The target was an HPt domain-containing protein from Magnetospirillum, possibly just one domain of it.

Target sequence: MGDDILDRAYLTEMRQWVGDGVFATLMAQAHDNLPPVMAEMLNAWQHGDGAAFLDLAHRMKGAASSVGCRALSLAAHSFMRDPRPAETVSGAEIEALGELTRASLKALRELADQPQEMPVPARPQ

Starting nanobody (VHH), numbered sequentially along the chain: QVQLVESGGGLVQAEGSLRLSCLVSGDIRNAWYMGWYRQAPGKQREFVARIYVLGKTEYADSVRGRFTISKDNSKKTLYLQMGSLQPEDTAVYYCRLSSVEEYWGQGTQVTVSS

This is the structural model for those sequences.
Amino acid sequence: MGDDILDRAYLTEMRQWVGDGVFATLMAQAHDNLPPVMAEMLNAWQHGDGAAFLDLAHRMKGAASSVGCRALSLAAHSFMRDPRPAETVSGAEIEALGELTRASLKALRELADQPQEMPVPARPQ
Amino acid sequence: QVQLVESGGGLVQAEGSLRLSCLVSGDIRNAWYMGWYRQAPGKQREFVARIYVLGKTEYADSVRGRFTISKDNSKKTLYLQMGSLQPEDTAVYYCRLSSVEEYWGQGTQVTVSS
């Protein structure tokens, strides 16, 4: 219950800073960039390639964090904090990561499609 | 867009066999994994079997050794070969394809009589 799928404060600030058009572009880039990393992690896992799997977990953590996918970033980080050979990662764990990747992208799309909330007041000088 | 259509269900005697097919109206080469799930009356949908893009397979404990999942990319078809069927296997069986998007078939009924 403590793991929000998105870092909404980060994303709200980003949207206000870059504007709706650039924000939508960044969210579309996440849809293009995260799934290939997920696919590569699945391939490394299937081959038992632990070194590649850890490198890809690092890449997923960074890519997810940069677009405010908090839960996905934390899940990817968990593989790095307790590095295991890829063959010891269970099918349930890798499926959960795949489901979380899809859920994260769905949440980003829904956020990008919403009308922007009322502007945050300008910062005090 | 992807559509999944299951076939091969029906009524079979206990200890019998059935092969389920799932025809995909899209390219399964881009799937992360595909699988079969089932839902018996009054129960939650449960995992049966899964196949990953490079061929690694996983099975629920209740079907291991009796069921075999496979795919044929050229025919765009996922299969579930079910052997040694028992009345407890009676359920609607659903095909699932997982990628950036999630797709489910309409389901096919399997009924195992004692």

All structures and binding effects described here were computed, and would need confirming by experiment.

## Design 1: L54Y

Binder L54, in CDR2, lay against target N43 and Q46 and made a backbone hydrogen bond to Q46. With tyrosine in its place, predicted binding went down, and the starting nanobody remained the parent, the design on which the next replacements were made. The variant could not be placed reliably on the target, but the ring may have been too bulky for this spot.

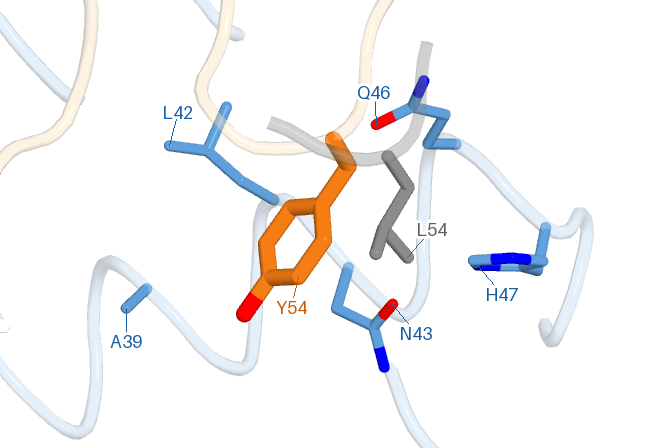
L54Y near target A39, L42, N43, Q46 and H47, with the old side chain gray, the new one orange and target residues blue. Throughout, dashed lines are the polar contacts of just the one model drawn; the text goes by what most predictions agree on, which may be fewer bonds.

## Design 2: W32Y/R96T/S98G

In the binder's CDR1, W32 covered target P35, M38, L42, G98 and T101. In CDR3, R96 formed salt bridges with target E95 and E99, and S98 hydrogen-bonded to target R102. Upon W32Y/R96T/S98G, the complex was predicted to form less readily. No dependable structure emerged. Losing hydrophobic cover or charge pairing could each have hurt, but their effects could not be separated.

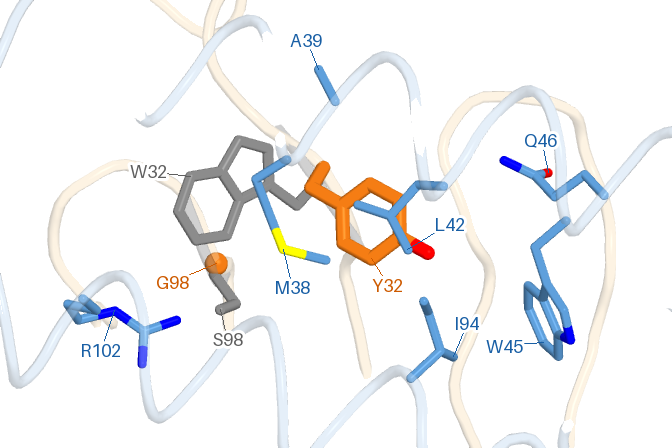
W32Y and S98G laid onto the parent's pose, with target M38, A39, L42, W45, Q46, I94 and R102.

## Design 3: G55I/S99N/V100I

Binder G55 and S99 made backbone hydrogen bonds to target Q46 and R102, respectively, while V100 touched target H31 and P35. With G55I/S99N/V100I applied, modelled binding was reduced. The new contacts were uncertain. All three residues grew, so crowding was one possible cause.

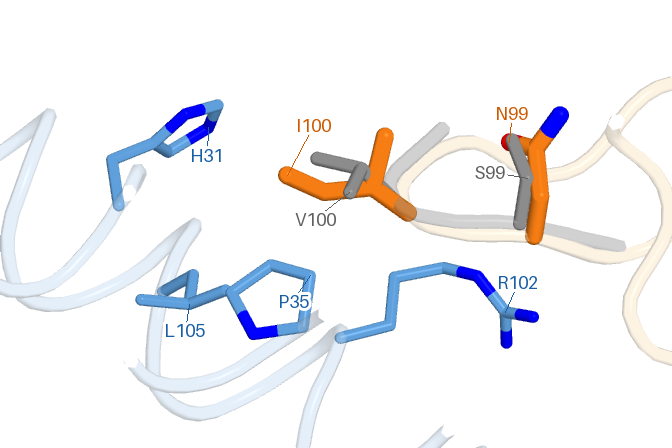
V100I and S99N with target H31, P35, R102 and L105.

## Design 4: G55D

Binder G55, whose backbone bonded to target Q46, became aspartate. Predicted binding stayed put, and the replacement was not kept. D55 only grazed Q46, suggesting that neither glycine nor its hydrogen bond was essential here.

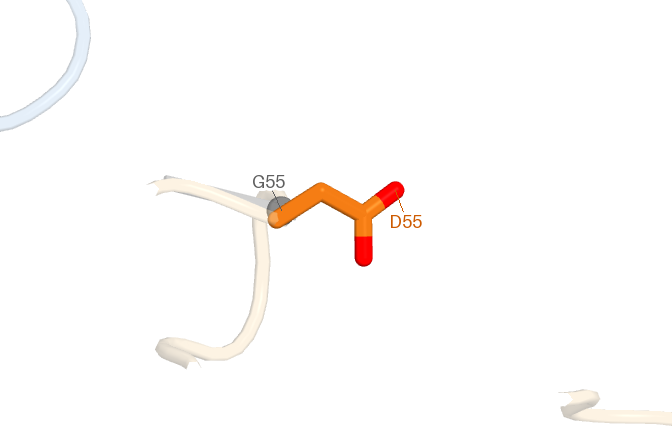
G55D, with no target residue close enough to be drawn.

## Design 5: Y33T

Binder Y33 rested on target E95 and hydrogen-bonded to target E99. Upon Y33T, the complex was expected to form less readily. Its geometry was unresolved, but threonine was probably too short to reach across this stretch of helix as tyrosine had.

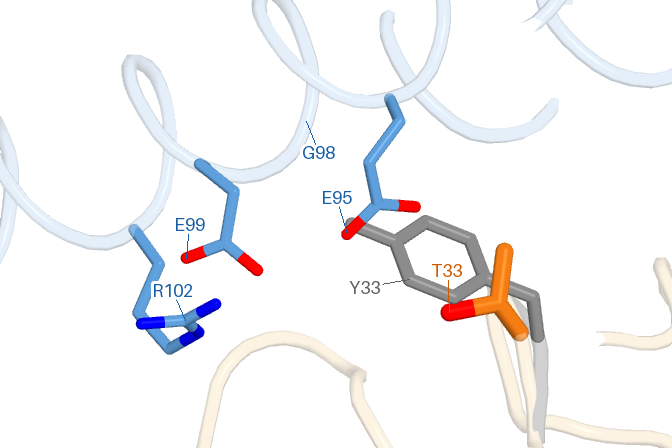
Y33T with target E95, G98, E99 and R102.

## Design 6: R50K

Binder R50, in CDR2, lay against target E95 and formed a salt bridge with it. With R50K applied, computed binding was reduced, and the binder had no clear placement. Lysine kept the positive charge, so charge alone was apparently not what this position needed.

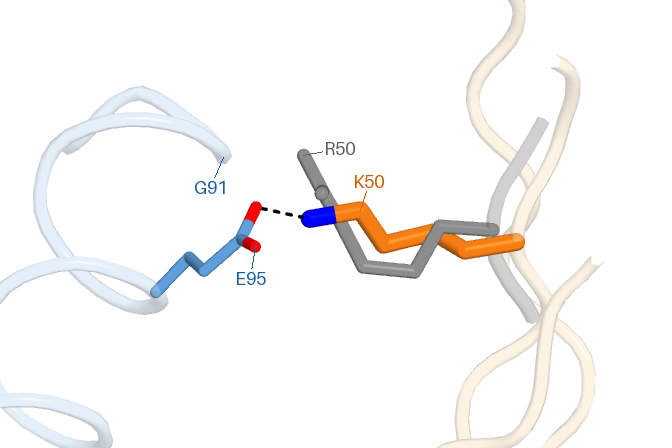
R50K beside target G91 and E95.

## Design 7: L54G

This replacement removed the binder side chain that leaned on target N43 and Q46. Predicted binding went down. There was no trustworthy structure to inspect, but glycine may have given up useful contact and loosened the loop. Together with L54Y, this hinted at a preference for a medium-sized residue.

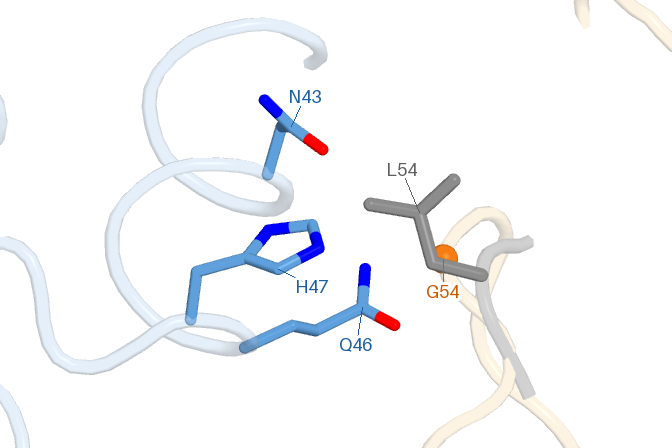
L54G with target N43, Q46 and H47.

## Design 8: S99V

Binder S99 held target R102 through a backbone hydrogen bond. Upon S99V, the complex was predicted to form less readily, and its arrangement was uncertain. The contacts did not explain this, since valine has the same backbone groups. The starting nanobody was still the parent.

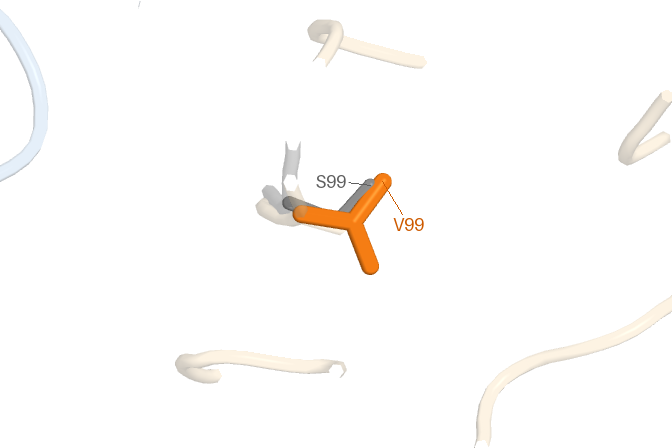
S99V, with no target residue near enough to appear.

## Design 9: Y52F/E101D

Binder Y52 sat against target L42, W45, Q46 and I94, and binder E101 formed a salt bridge with target R109. With Y52F/E101D applied, predicted binding was enhanced, and this design became the parent.

F52 kept the ring's contacts and added target G91. D101 lost the salt bridge and only brushed target R102, while binder Y33 gained packing against target E99 and a hydrogen bond to its backbone. A ring without a hydroxyl may have suited the largely hydrophobic patch better, though neither replacement was tested alone.

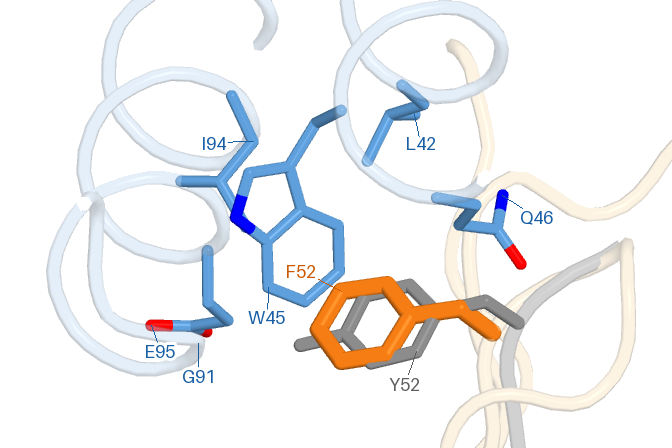
Y52F among target L42, W45, Q46, G91, I94 and E95.

## Design 10: R50T

In the new parent, binder R50 still touched target E95 but no longer formed a salt bridge with it. With threonine there, predicted binding went up, and R50T was carried forward.

T50 both touched and hydrogen-bonded to E95. Binder Y33 gained contact with target L42, although binder R96 lost its salt bridge to E95. A short hydrogen-bond donor probably fitted here more neatly than a long, flexible arginine or lysine.

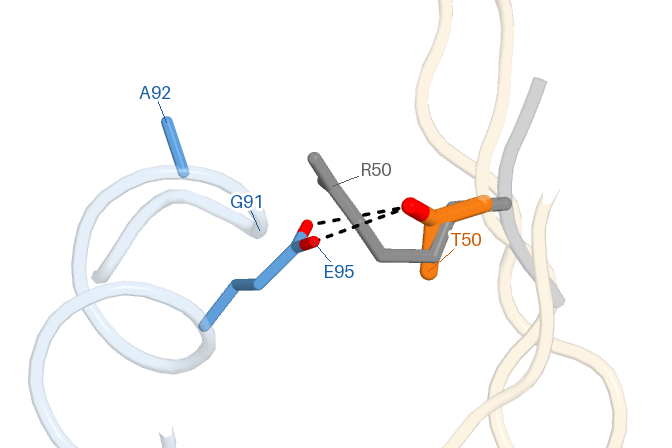
R50T with target G91, A92 and E95.

## Design 11: F52W/D101R

Binder F52 nestled among target L42, W45, Q46, G91 and I94, whereas D101 hardly reached target R102. Upon F52W/D101R, the complex was predicted to form far less readily, and no reliable structure was found. Tryptophan may have overfilled the patch, or the new arginine may have been repelled by target R102 and R109.

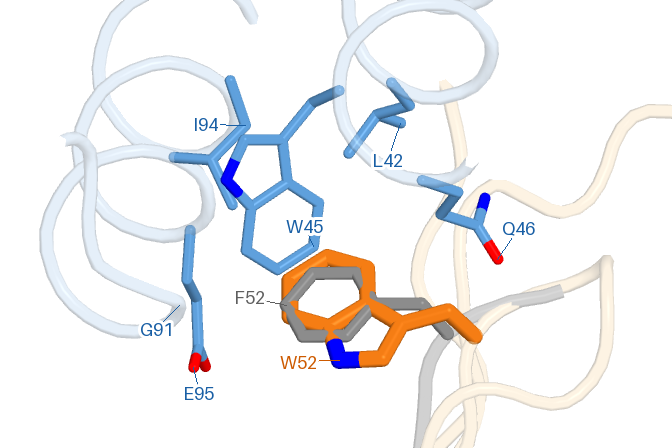
F52W among target L42, W45, Q46, G91, I94 and E95.

## Design 12: E58H

Binder E58, in CDR2, rested on target G91. With E58H applied, modelled binding was enhanced, giving a new parent. H58 kept that contact, added target A92 and hydrogen-bonded to target E95. The likely benefit was trading a negative charge near that glutamate for a ring able to donate a hydrogen bond to it.

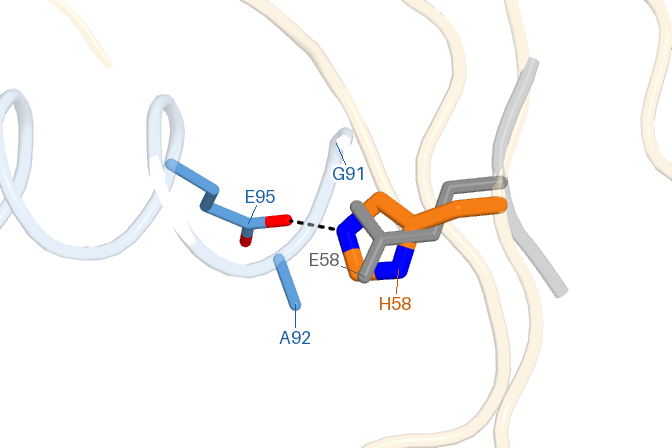
E58H with target G91, A92 and E95.

## Design 13: R96H

Binder R96 formed a salt bridge with target E99, while sitting close to the like charge of target R102. With histidine there, predicted binding went down sharply. H96 scarcely reached E99. Binder Y33 also lost its packing against target L42 and E99 and its bond to the E99 backbone, though binder F52 gained contact with target E95. Arginine seemed both to supply a charge pair and to help keep Y33 seated.

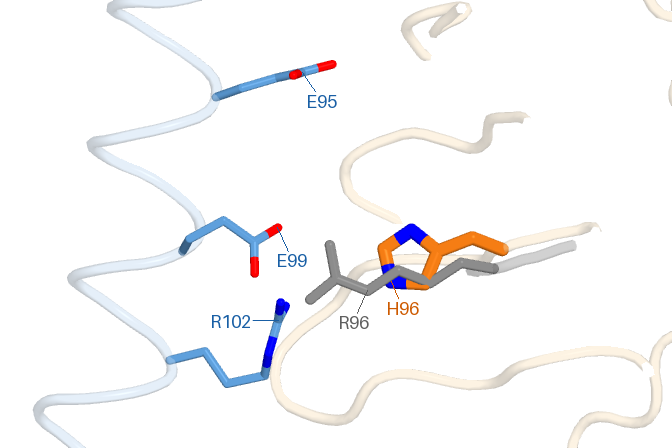
R96H with target E95, E99 and R102.

## Design 14: Y33P/V53I/K56R

Binder Y33 now touched target L42, E95, G98 and E99, hydrogen-bonding to both glutamates. Binder V53 skimmed target Q46, and K56 lay along target W45 and Q46. Upon Y33P/V53I/K56R, the complex was expected to form far less readily, and it could not be modelled with confidence. Proline was a natural suspect, since it removed the aromatic ring and could distort CDR1, but the other replacements may have contributed.

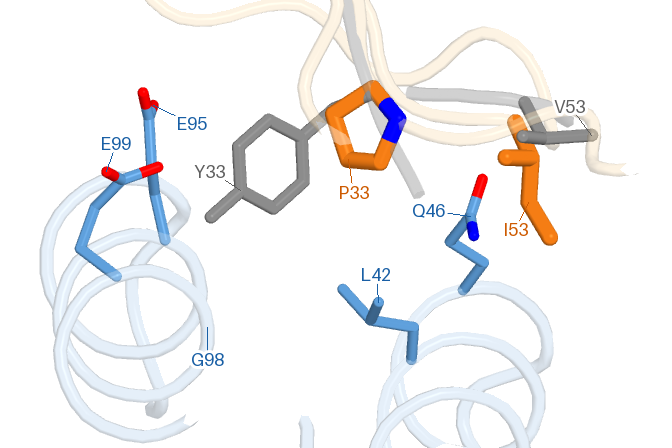
Y33P and V53I laid onto the parent's pose, with target L42, Q46, E95, G98 and E99.

## Design 15: L54Q

Binder L54 touched target Q46 and made a backbone hydrogen bond to it. With L54Q applied, predicted binding was about maintained, and the parent kept leucine. Q54 preserved these interactions and also reached target H47. Given the earlier results for tyrosine and glycine, size appeared to matter more here than polarity.

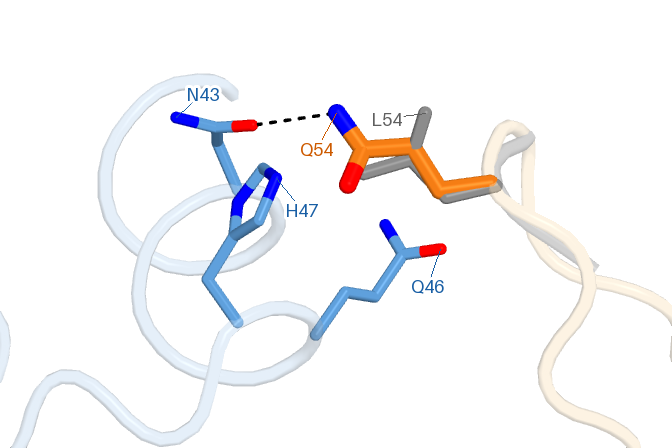
L54Q with target N43, Q46 and H47.

## Design 16: E102S

Binder E102, in CDR3, lay against target R102 in a salt bridge, but was also near the negative charge of target E99. With serine there, computed binding went down steeply. The new contacts could not be established, but the lost pairing with R102 probably outweighed any relief from repulsion.

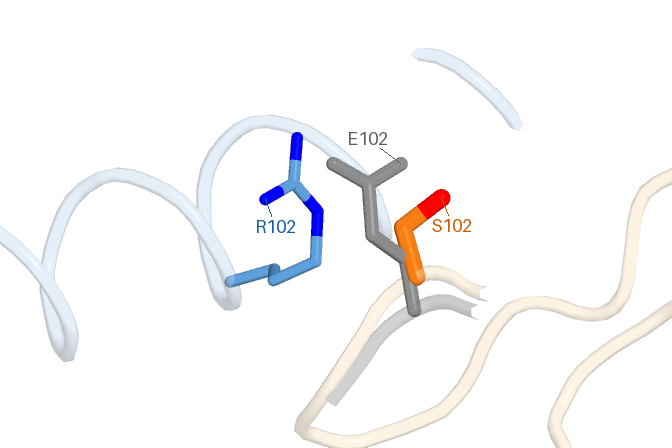
Binder E102S beside target R102.

## Design 17: Y33L/H58D/E102A

Binder Y33 spanned target L42, E95, G98 and E99; H58 met target G91, A92 and E95; and E102 paired with target R102. Upon Y33L/H58D/E102A, the complex was predicted to form far less readily, with no dependable geometry. The design removed tyrosine's hydroxyl, returned an acid to the neighborhood of E95 and gave up a salt bridge, any of which might have been costly.

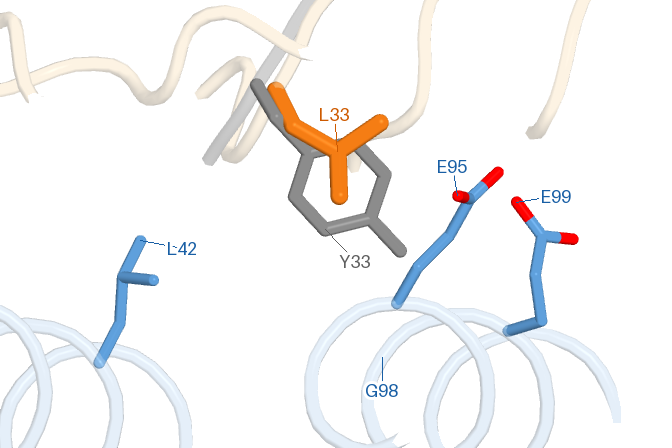
Y33L with target L42, E95, G98 and E99.

## Design 18: S99K/E102D

Both binder residues engaged target R102, S99 by a backbone hydrogen bond and E102 by a salt bridge. With S99K/E102D applied, predicted binding was reduced. K99 made only glancing contact, and D102 touched R102 without the salt bridge. Binder W32 also gained contact with that arginine. Aspartate may have been too short, or lysine unwelcome beside a positive charge.

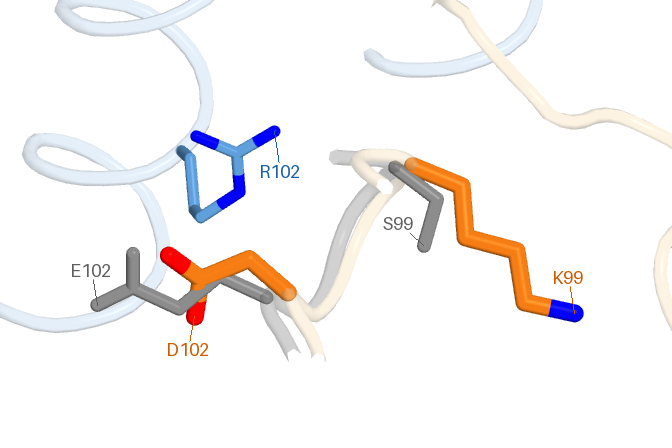
Binder E102D and S99K around target R102.

## Design 19: V53Q/S98A/D101E

These binder residues made only faint contact: V53 with target Q46, S98 with target E99 and R102, and D101 with target R102. After V53Q/S98A/D101E, predicted binding went up, and all three were kept.

Q53 made a backbone hydrogen bond to Q46, A98 stayed marginal, and E101 restored the salt bridge to target R109. Either new interaction could have explained the gain, so no single replacement could take the credit.

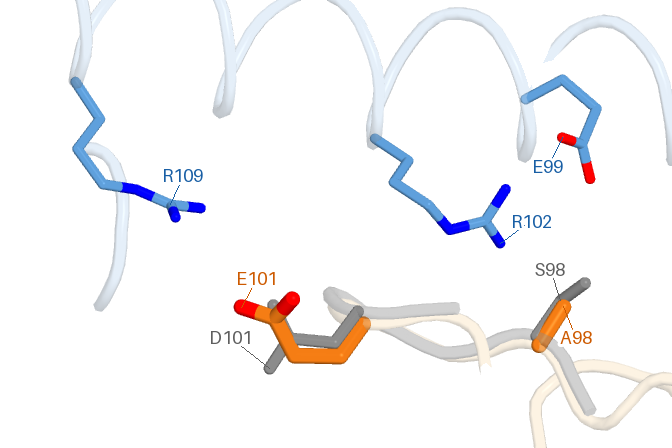
D101E and S98A with target E99, R102 and R109.

## The final design

Design 19 was the best overall, with a confidently modelled interface and far better predicted binding than the start. It carried R50T/Y52F/V53Q/E58H/S98A, position 101 having returned to glutamate.

Final sequence: QVQLVESGGGLVQAEGSLRLSCLVSGDIRNAWYMGWYRQAPGKQREFVATIFQLGKTHYADSVRGRFTISKDNSKKTLYLQMGSLQPEDTAVYYCRLASVEEYWGQGTQVTVSS

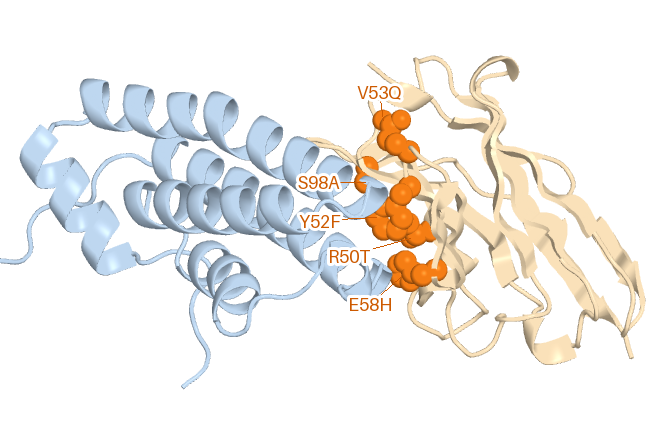
The final complex, with the target pale blue, the binder pale orange and side chains that differ from the start as orange spheres.

## What this target wants

The predictions favored aromatic binder residues on the target's helices: W32 over target P35, M38 and L42, F52 against target L42, W45 and I94, and Y33 along target E95, G98 and E99. Target E95 was best served by hydrogen bonds from a small threonine at binder position 50 and a histidine at 58. Near target Q46, the binder used backbone hydrogen bonds from positions 53 and 54, a medium-sized side chain at 54, and packing from K56.

In CDR3, the predictions favored long, complementary charged side chains: binder R96 facing target E99, E102 beside target R102 and, less certainly, E101 reaching target R109. Although its salt bridge was absent from the final model, E102 still lay against R102.

Single replacements argued against shortening binder Y33, R96 or E102, and against lysine at 50, glycine or tyrosine at 54, and valine at 99. Tryptophan at 52 and arginine at 101 were also strongly disfavored, though they were only tried together.